# A nanobody on the strands of a T9SS sorting domain

The surface to picture is a set of β-strands and their adjoining loops, with hydrophobic side chains lying among polar ones. It belongs to our target, a T9SS type A sorting domain-containing protein from Bacteroidales, and the starting nanobody covered it mainly with CDR2 and CDR3.

Target sequence: MENQTTTSCFSVFPNPATNNIRIASPVRISKAHIVNTEGQIVKTMIVNDYNLEMNAKNLISGLYILQIYVSSELFIQRIIILN

Starting nanobody: QVQLVESGGGLVQPGGSLRLSCAASGFTVSSYNMAWFRQAPGKEREGVSWLLNILSLTTYVDSVKDRFTISRHNANNTVYLQMNMLKPEDTAIYYCAAIDGDSTYLRRRDFDYWGQGTQVTVSS

Structure prediction before any mutation:
């Protein structure tokens, strides 16, 4: 079991995003949400994978919060969507 | 200097409610990411709910969504967890935790400050 010196780094790209947001994770992602500035979840994906691509094509341009879950652990990232 | 003190745990029947409190000192709760974690006997400590500095966003794990509500009262520097429709599987020690509001990693291992925990037991 490797770990623990270099921590898990999630990579979210591109940011800003236009059509798709790609998420690369060192651990399996169980779920991801995109949340708007009013706190509403506007996109959800339930997965079991190290890599995830979320369709952002229909989201209004602006600031969003990406919430990435690994089991019951959370990582967040600010993202800018330009559509 | 930083302290988190949980209270409000207890024994409750299935379907009941409890409100947990987390009184903070040494920092302002609105400037931090605050969270509730729980640890059932023989299990790993797991996240339950987060109240983020950014936009004051709240989020929950699926197992408690729509039953638990995290909130903050800035005047007394306290975070709450209202727990409704409690189930036996909610039995655990509940911990309040805090990390700088700029942090994007919000896993159990990322949190810097922890309370001592308060026991919640749901049994008939």
């Amino acid at each position: 079991m490797e770990n623990q010196t270099t921590t898990s780094c999630f990579s979210v790209f591109p940011n800003p995003a236009t059509n798709n947001i790609r998420i690369a994770s060192p651990v399996r992602i169980s779920k991801a949400h995109i949340v708007n500035t009013e706190g509403q979840i506007v996109k959800t994906m339930i997965v079991n994978d190290y890599n995830l691509e979320m369709n952002a094509k229909n989201l209004i341009s602006g600031l969003y919060i990406l919430q990435i879950y690994v089991s019951s652990e959370l990582f967040i990232q600010r993202i800018i969507i330009l559509n | 200097q930083v302290q988190l003190v949980e209270s409000g745990g207890g024994l409750v029947q299935p379907g009941g409610s409890l409100r947990l409190s987390c009184a903070a000192s040494g920092f302002t709760v609105s400037s931090y990411n605050m969270a509730w974690f729980r640890q059932a006997p023989g299990k790993e400590r797991e996240g339950v709910s987060w109240l983020l500095n950014i936009l004051s966003l709240t989020t929950y794990v699926d197992s408690v969504k729509d039953r638990f509500t995290i909130s903050r009262h800035n005047a007394n520097n306290t975070v709450y967890l209202q727990m409704n429709m409690l189930k036996p599987e909610d039995t655990a020690i509940y911990y309040c935790a805090a990390i700088d509001g700029d942090s994007t990693y919000l896993r159990r291992r990322d949190f810097d400050y922890w309370g001592q925990g308060t026991q919640v037991t749901v049994s008939s």

Every structure and binding effect here was inferred by computation, and none was observed experimentally. Numbering runs sequentially along each chain, without an antibody scheme. In each round, a script made substitutions in the incumbent, the best nanobody so far.

## CDR2 beside the target's loop

Applied to the starting nanobody, L55F was predicted to benefit binding. Leucine had touched only target T37, whereas phenylalanine also reached N36, L63, Y64 and I65. The broader ring presumably covered a largely hydrophobic patch that leucine could not span. F55 was carried forward.

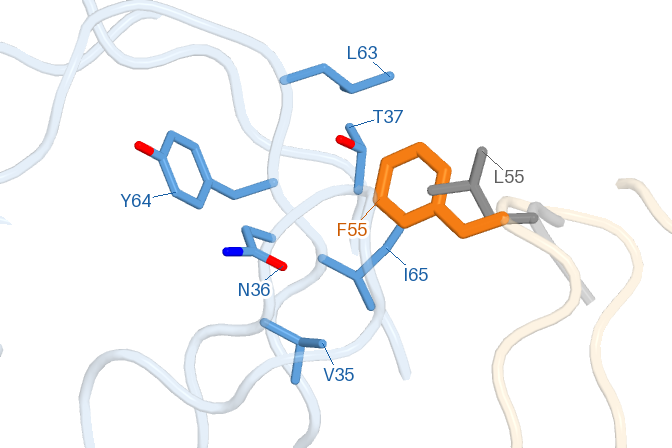
L55F near target N36, T37, L63, Y64 and I65, with the old side chain gray, the new one orange and target residues blue. In every panel, a dashed line is a polar contact in that particular model; the discussion ignores those that don't recur across predictions.

## Along CDR3

Against the incumbent, the I99E variant lost heavily on predicted affinity. Isoleucine had made no steady target contact, yet with glutamate the complex could not be modelled reliably. Perhaps the charge disturbed the packing that supports CDR3. I99 stayed.

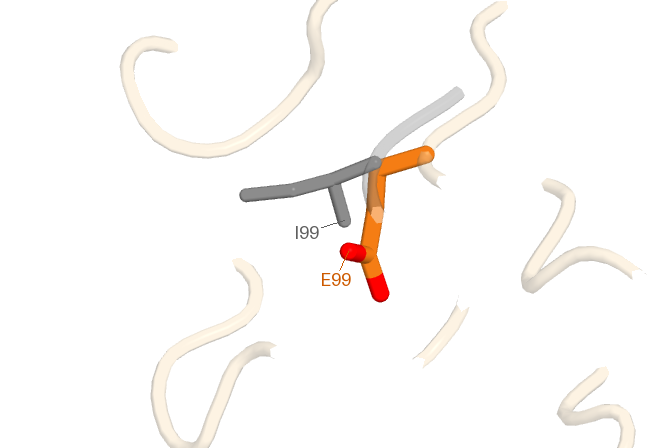
I99E, with no target residue close enough to draw.

With D110E in place, modelled binding stayed about level. Neither acidic side chain settled against the target, and a new backbone hydrogen bond between binder G47 and target S72 brought no evident advantage. We kept D110.

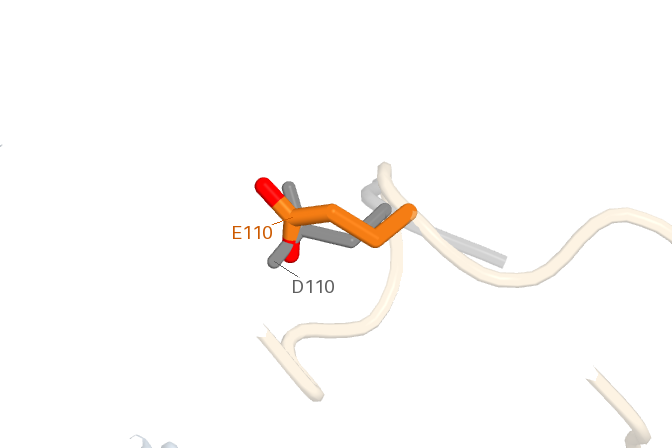
D110E, with no target residue within drawing range.

Here was the story with Y105M: it was expected to bind about as well as the incumbent. Tyrosine had rested against target C9, F10 and F75 and hydrogen-bonded to the F10 backbone. Methionine retained only C9 and F75, suggesting that the reach to F10 was dispensable. The incumbent stood.

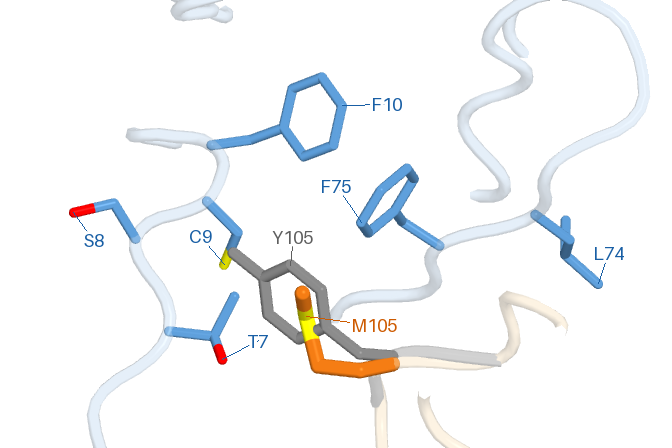
Y105M beside target C9, F10 and F75.

## Around target Q67

As for L57Y together with Y105S, the pair was predicted to bind more tightly. In CDR2, tyrosine preserved leucine's contacts with target V35, G39 and I65, while also lying against Q67 and hydrogen-bonding to it. In CDR3, serine touched only target F75.

Binder T59 switched its hydrogen bond from target Y69 to Q67. In the framework, V61 left target S72, and D62 lost its salt bridge to target K31. This round alone could not divide the credit, and both substitutions were carried forward.

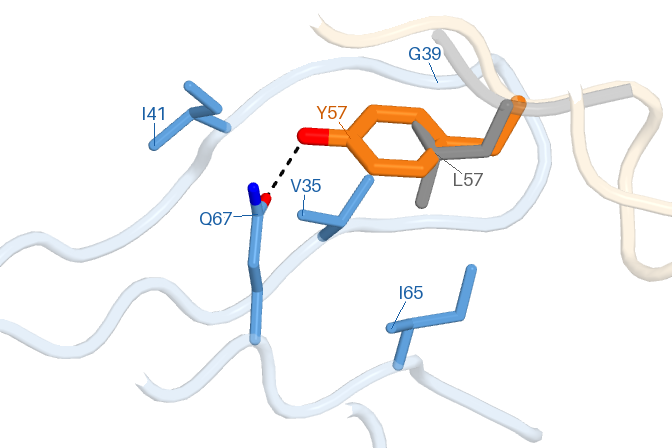
L57Y among target V35, G39, I41, I65 and Q67.

The reversion Y57L was computed to be detrimental to binding. Leucine gave up target Q67, and binder F55 slipped off target Y64, although the earlier contacts of binder T59, V61 and D62 returned. Since S105 remained, this isolated a contribution from Y57, probably because tyrosine offers both a ring for a greasy surface and a hydroxyl for a nearby amide. Y57 stayed.

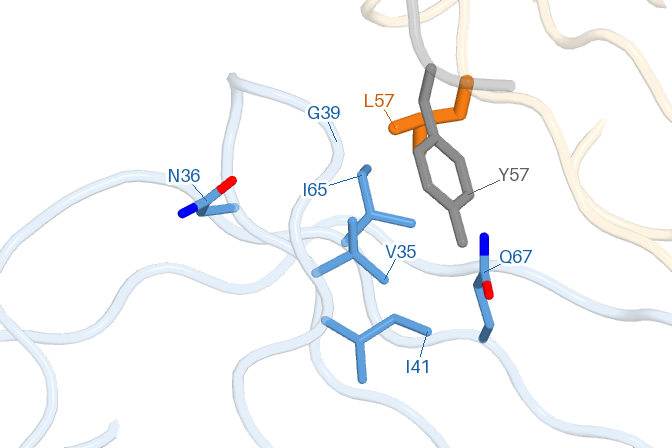
Y57L near target V35, G39, I65 and Q67.

Set against the incumbent, Y57L combined with D110E also lost on predicted affinity. This time leucine touched target Q67 but could not hydrogen-bond to it, and E110 found no steady partner. Binder T59 traded target Q67 for Y69, the framework contacts returned, and binder F55 again left target Y64. Merely touching Q67 seemed insufficient, and neither substitution was kept.

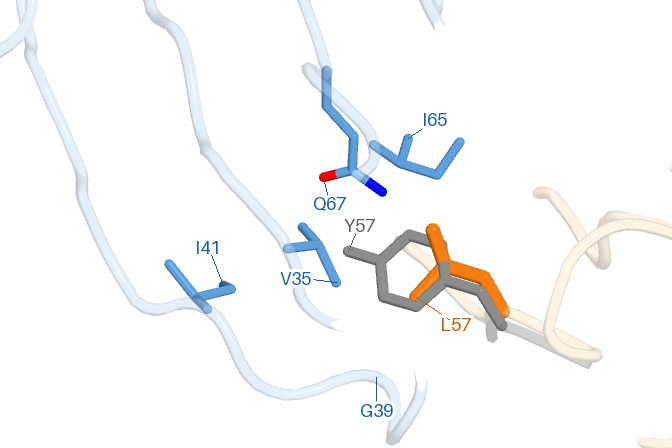
Y57L from the double variant, beside target V35, I65 and Q67.

With T59A in CDR2, modelled binding fell sharply. Alanine lacks the hydroxyl through which threonine had bonded to target Q67, and no dependable pose emerged. That bond may have helped seat this version of the nanobody, so T59 remained.

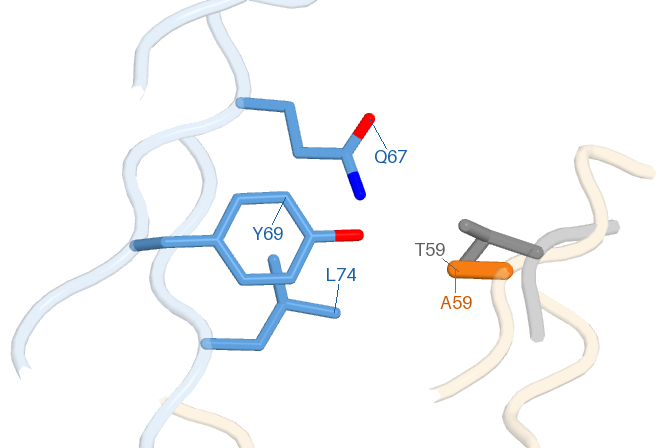
T59A near target Q67, Y69 and L74.

## The strand from target E73 to I76

The story with R107T in CDR3 was weaker predicted binding. Threonine still touched target E73 and F75, as arginine had, and binder T104 gained contact with target I76. Those contacts did not explain the loss, though a long, positive side chain may suit the acidic E73 better. R107 stayed.

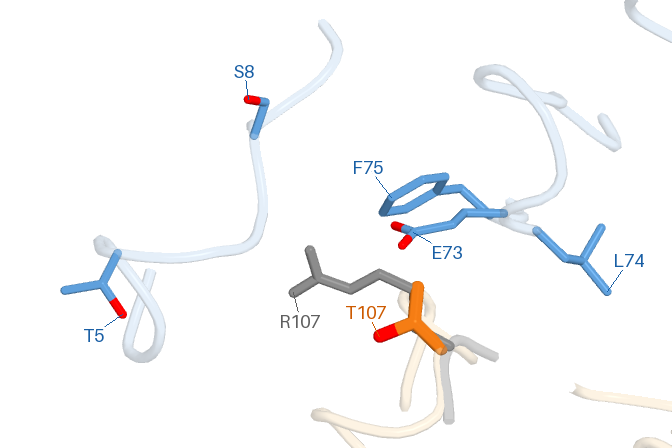
R107T beside target E73, L74 and F75.

As for L106K, it was expected to bind far more loosely. Leucine had nestled against target L74 and I76, with a backbone-to-backbone hydrogen bond to L74. Lysine left no convincing model of the complex, plausibly because burying a charge among those hydrophobic side chains is costly. It was dropped.

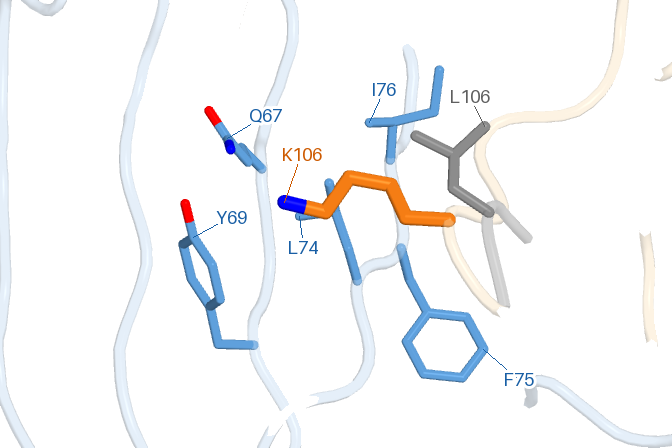
L106K laid onto the earlier design's pose, near target L74, F75 and I76.

Applied to the incumbent, R109Y was predicted to harm binding. This CDR3 arginine had formed a salt bridge with target E73, while the uncharged tyrosine held no lasting contact. The missing charge pair was the likely cost, and we kept R109.

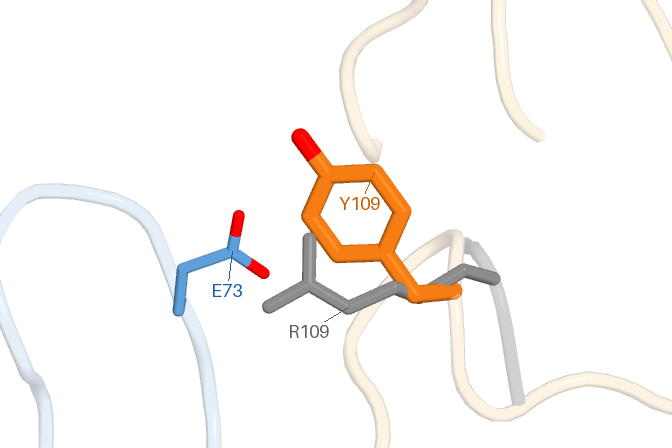
R109Y near target E73.

## Both loops and the hydrophobic surface

Against the incumbent, T59A together with L106F won on predicted affinity. Alanine gave up the bond to target Q67 and settled against L74. Phenylalanine preserved leucine's backbone bond to target L74 and its contacts with L74 and I76. Elsewhere, binder Y57 reached target I41, the backbone of binder Y60 bonded to target Y69, and binder D62 regained target K31, while binder R109 lost its salt bridge.

Remember that T59A alone had fared very badly, so phenylalanine made the difference in that background. Perhaps the larger ring and smaller alanine fitted together around target L74, although F106 was never tried with T59. Both were carried forward.

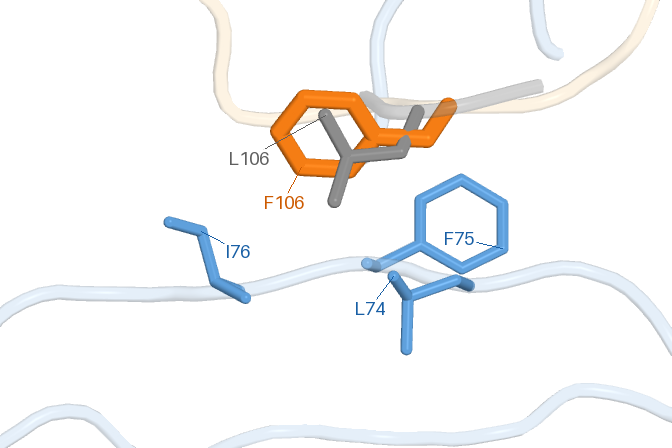
L106F against target L74, F75 and I76.

With R107N in place, computed binding dropped steeply. Asparagine kept the contacts with target E73 and F75 and even added a hydrogen bond to the L74 backbone. Again the contacts offered no explanation, but both replacements here had been shorter and uncharged. R107 stayed.

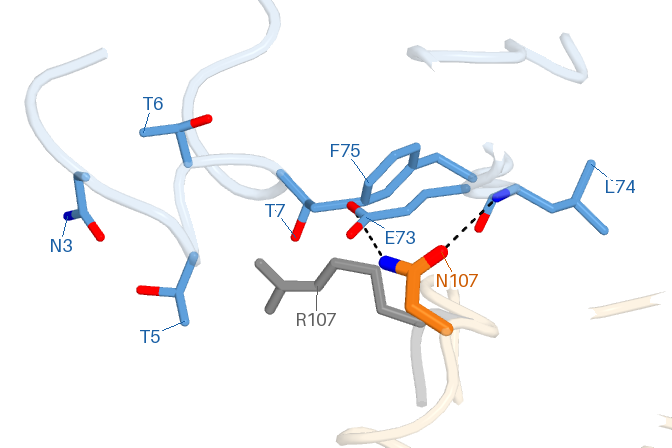
R107N beside target E73, L74 and F75.

And the story with S105Y? It was predicted to bind less well. The restored tyrosine touched only target F75, just as serine did, without recovering C9 or F10. Its bulk apparently bought nothing in this setting, though why it hurt was unclear. We kept S105.

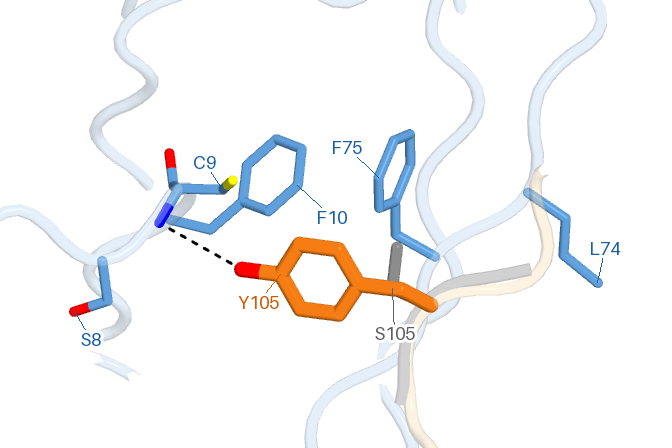
S105Y near target C9, F10 and F75.

As for F55L, it was expected to bind much more loosely. Phenylalanine had spanned target N36, T37, L63, Y64 and I65, and with leucine no trustworthy pose was found. This agreed with the first round, again suggesting that the patch suits a broad ring. F55 stayed.

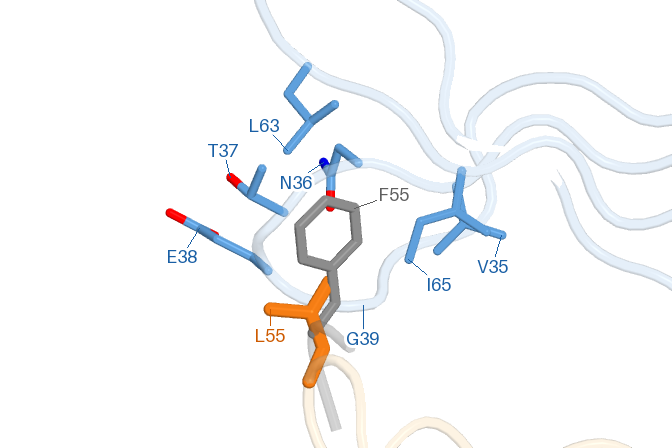
F55L near target N36, T37, L63 and I65.

Applied together, F106L and D110E were predicted to be strongly detrimental. Leucine retained the backbone bond to target L74 and the contacts with L74 and I76. E110 just grazed target T6 and T7, and binder Y57 lost target I41. This round could not separate the substitutions, but D110E had been neutral earlier, whereas L106 alongside A59 had already fared badly. That pairing was the likelier cause, and the incumbent stood.

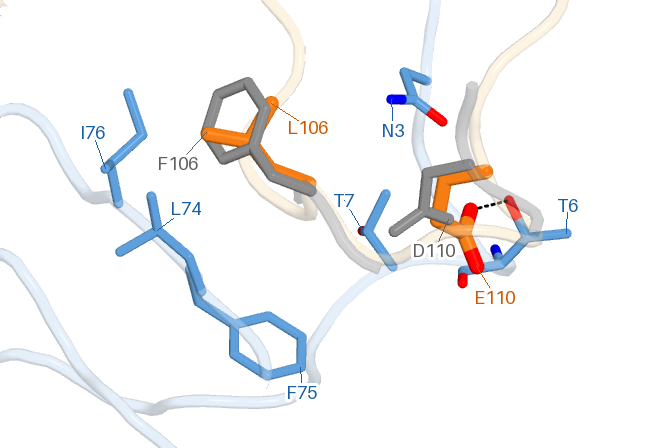
F106L and D110E, with target T6, T7, L74, F75 and I76.

## What this surface wants

The best design overall carried L55F, L57Y, T59A, Y105S and L106F. Its interface was modelled with confidence, and it was predicted to bind far better than the starting nanobody.

Final nanobody: QVQLVESGGGLVQPGGSLRLSCAASGFTVSSYNMAWFRQAPGKEREGVSWLLNIFSYTAYVDSVKDRFTISRHNANNTVYLQMNMLKPEDTAIYYCAAIDGDSTSFRRRDFDYWGQGTQVTVSS

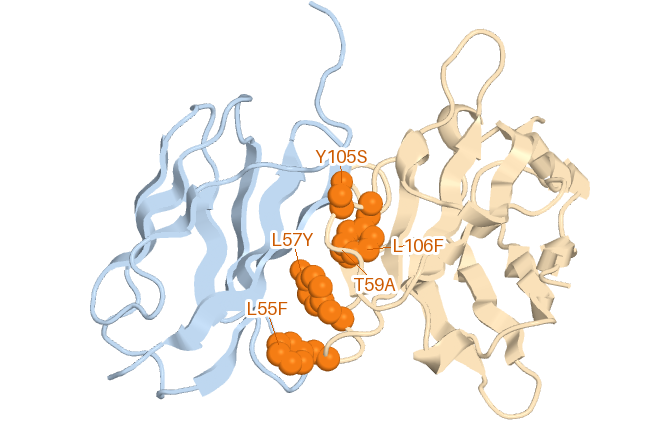
The whole final complex, with the target pale blue, the binder pale orange and side chains that differ from the start as orange spheres.

The predictions favored aromatic side chains at the main binder positions: F55 over target L63, Y64 and I65, Y57 covering target V35 and I65 while bonding to Q67, and F106 on target L74 and I76. Binder T104 and F106 held the target strand through backbone hydrogen bonds, and binder W50, L52 and I54, never varied, supplied further hydrophobic contact.

The models also preferred arginine at binder 107 near target E73, arginine over tyrosine at 109, and a small serine at 105 in the final setting. They disfavored glutamate at binder 99, lysine at 106, and a retreat to leucine at 55 or 57. Binder positions 59 and 106 were best chosen together, since alanine at 59 was favored only with phenylalanine at 106.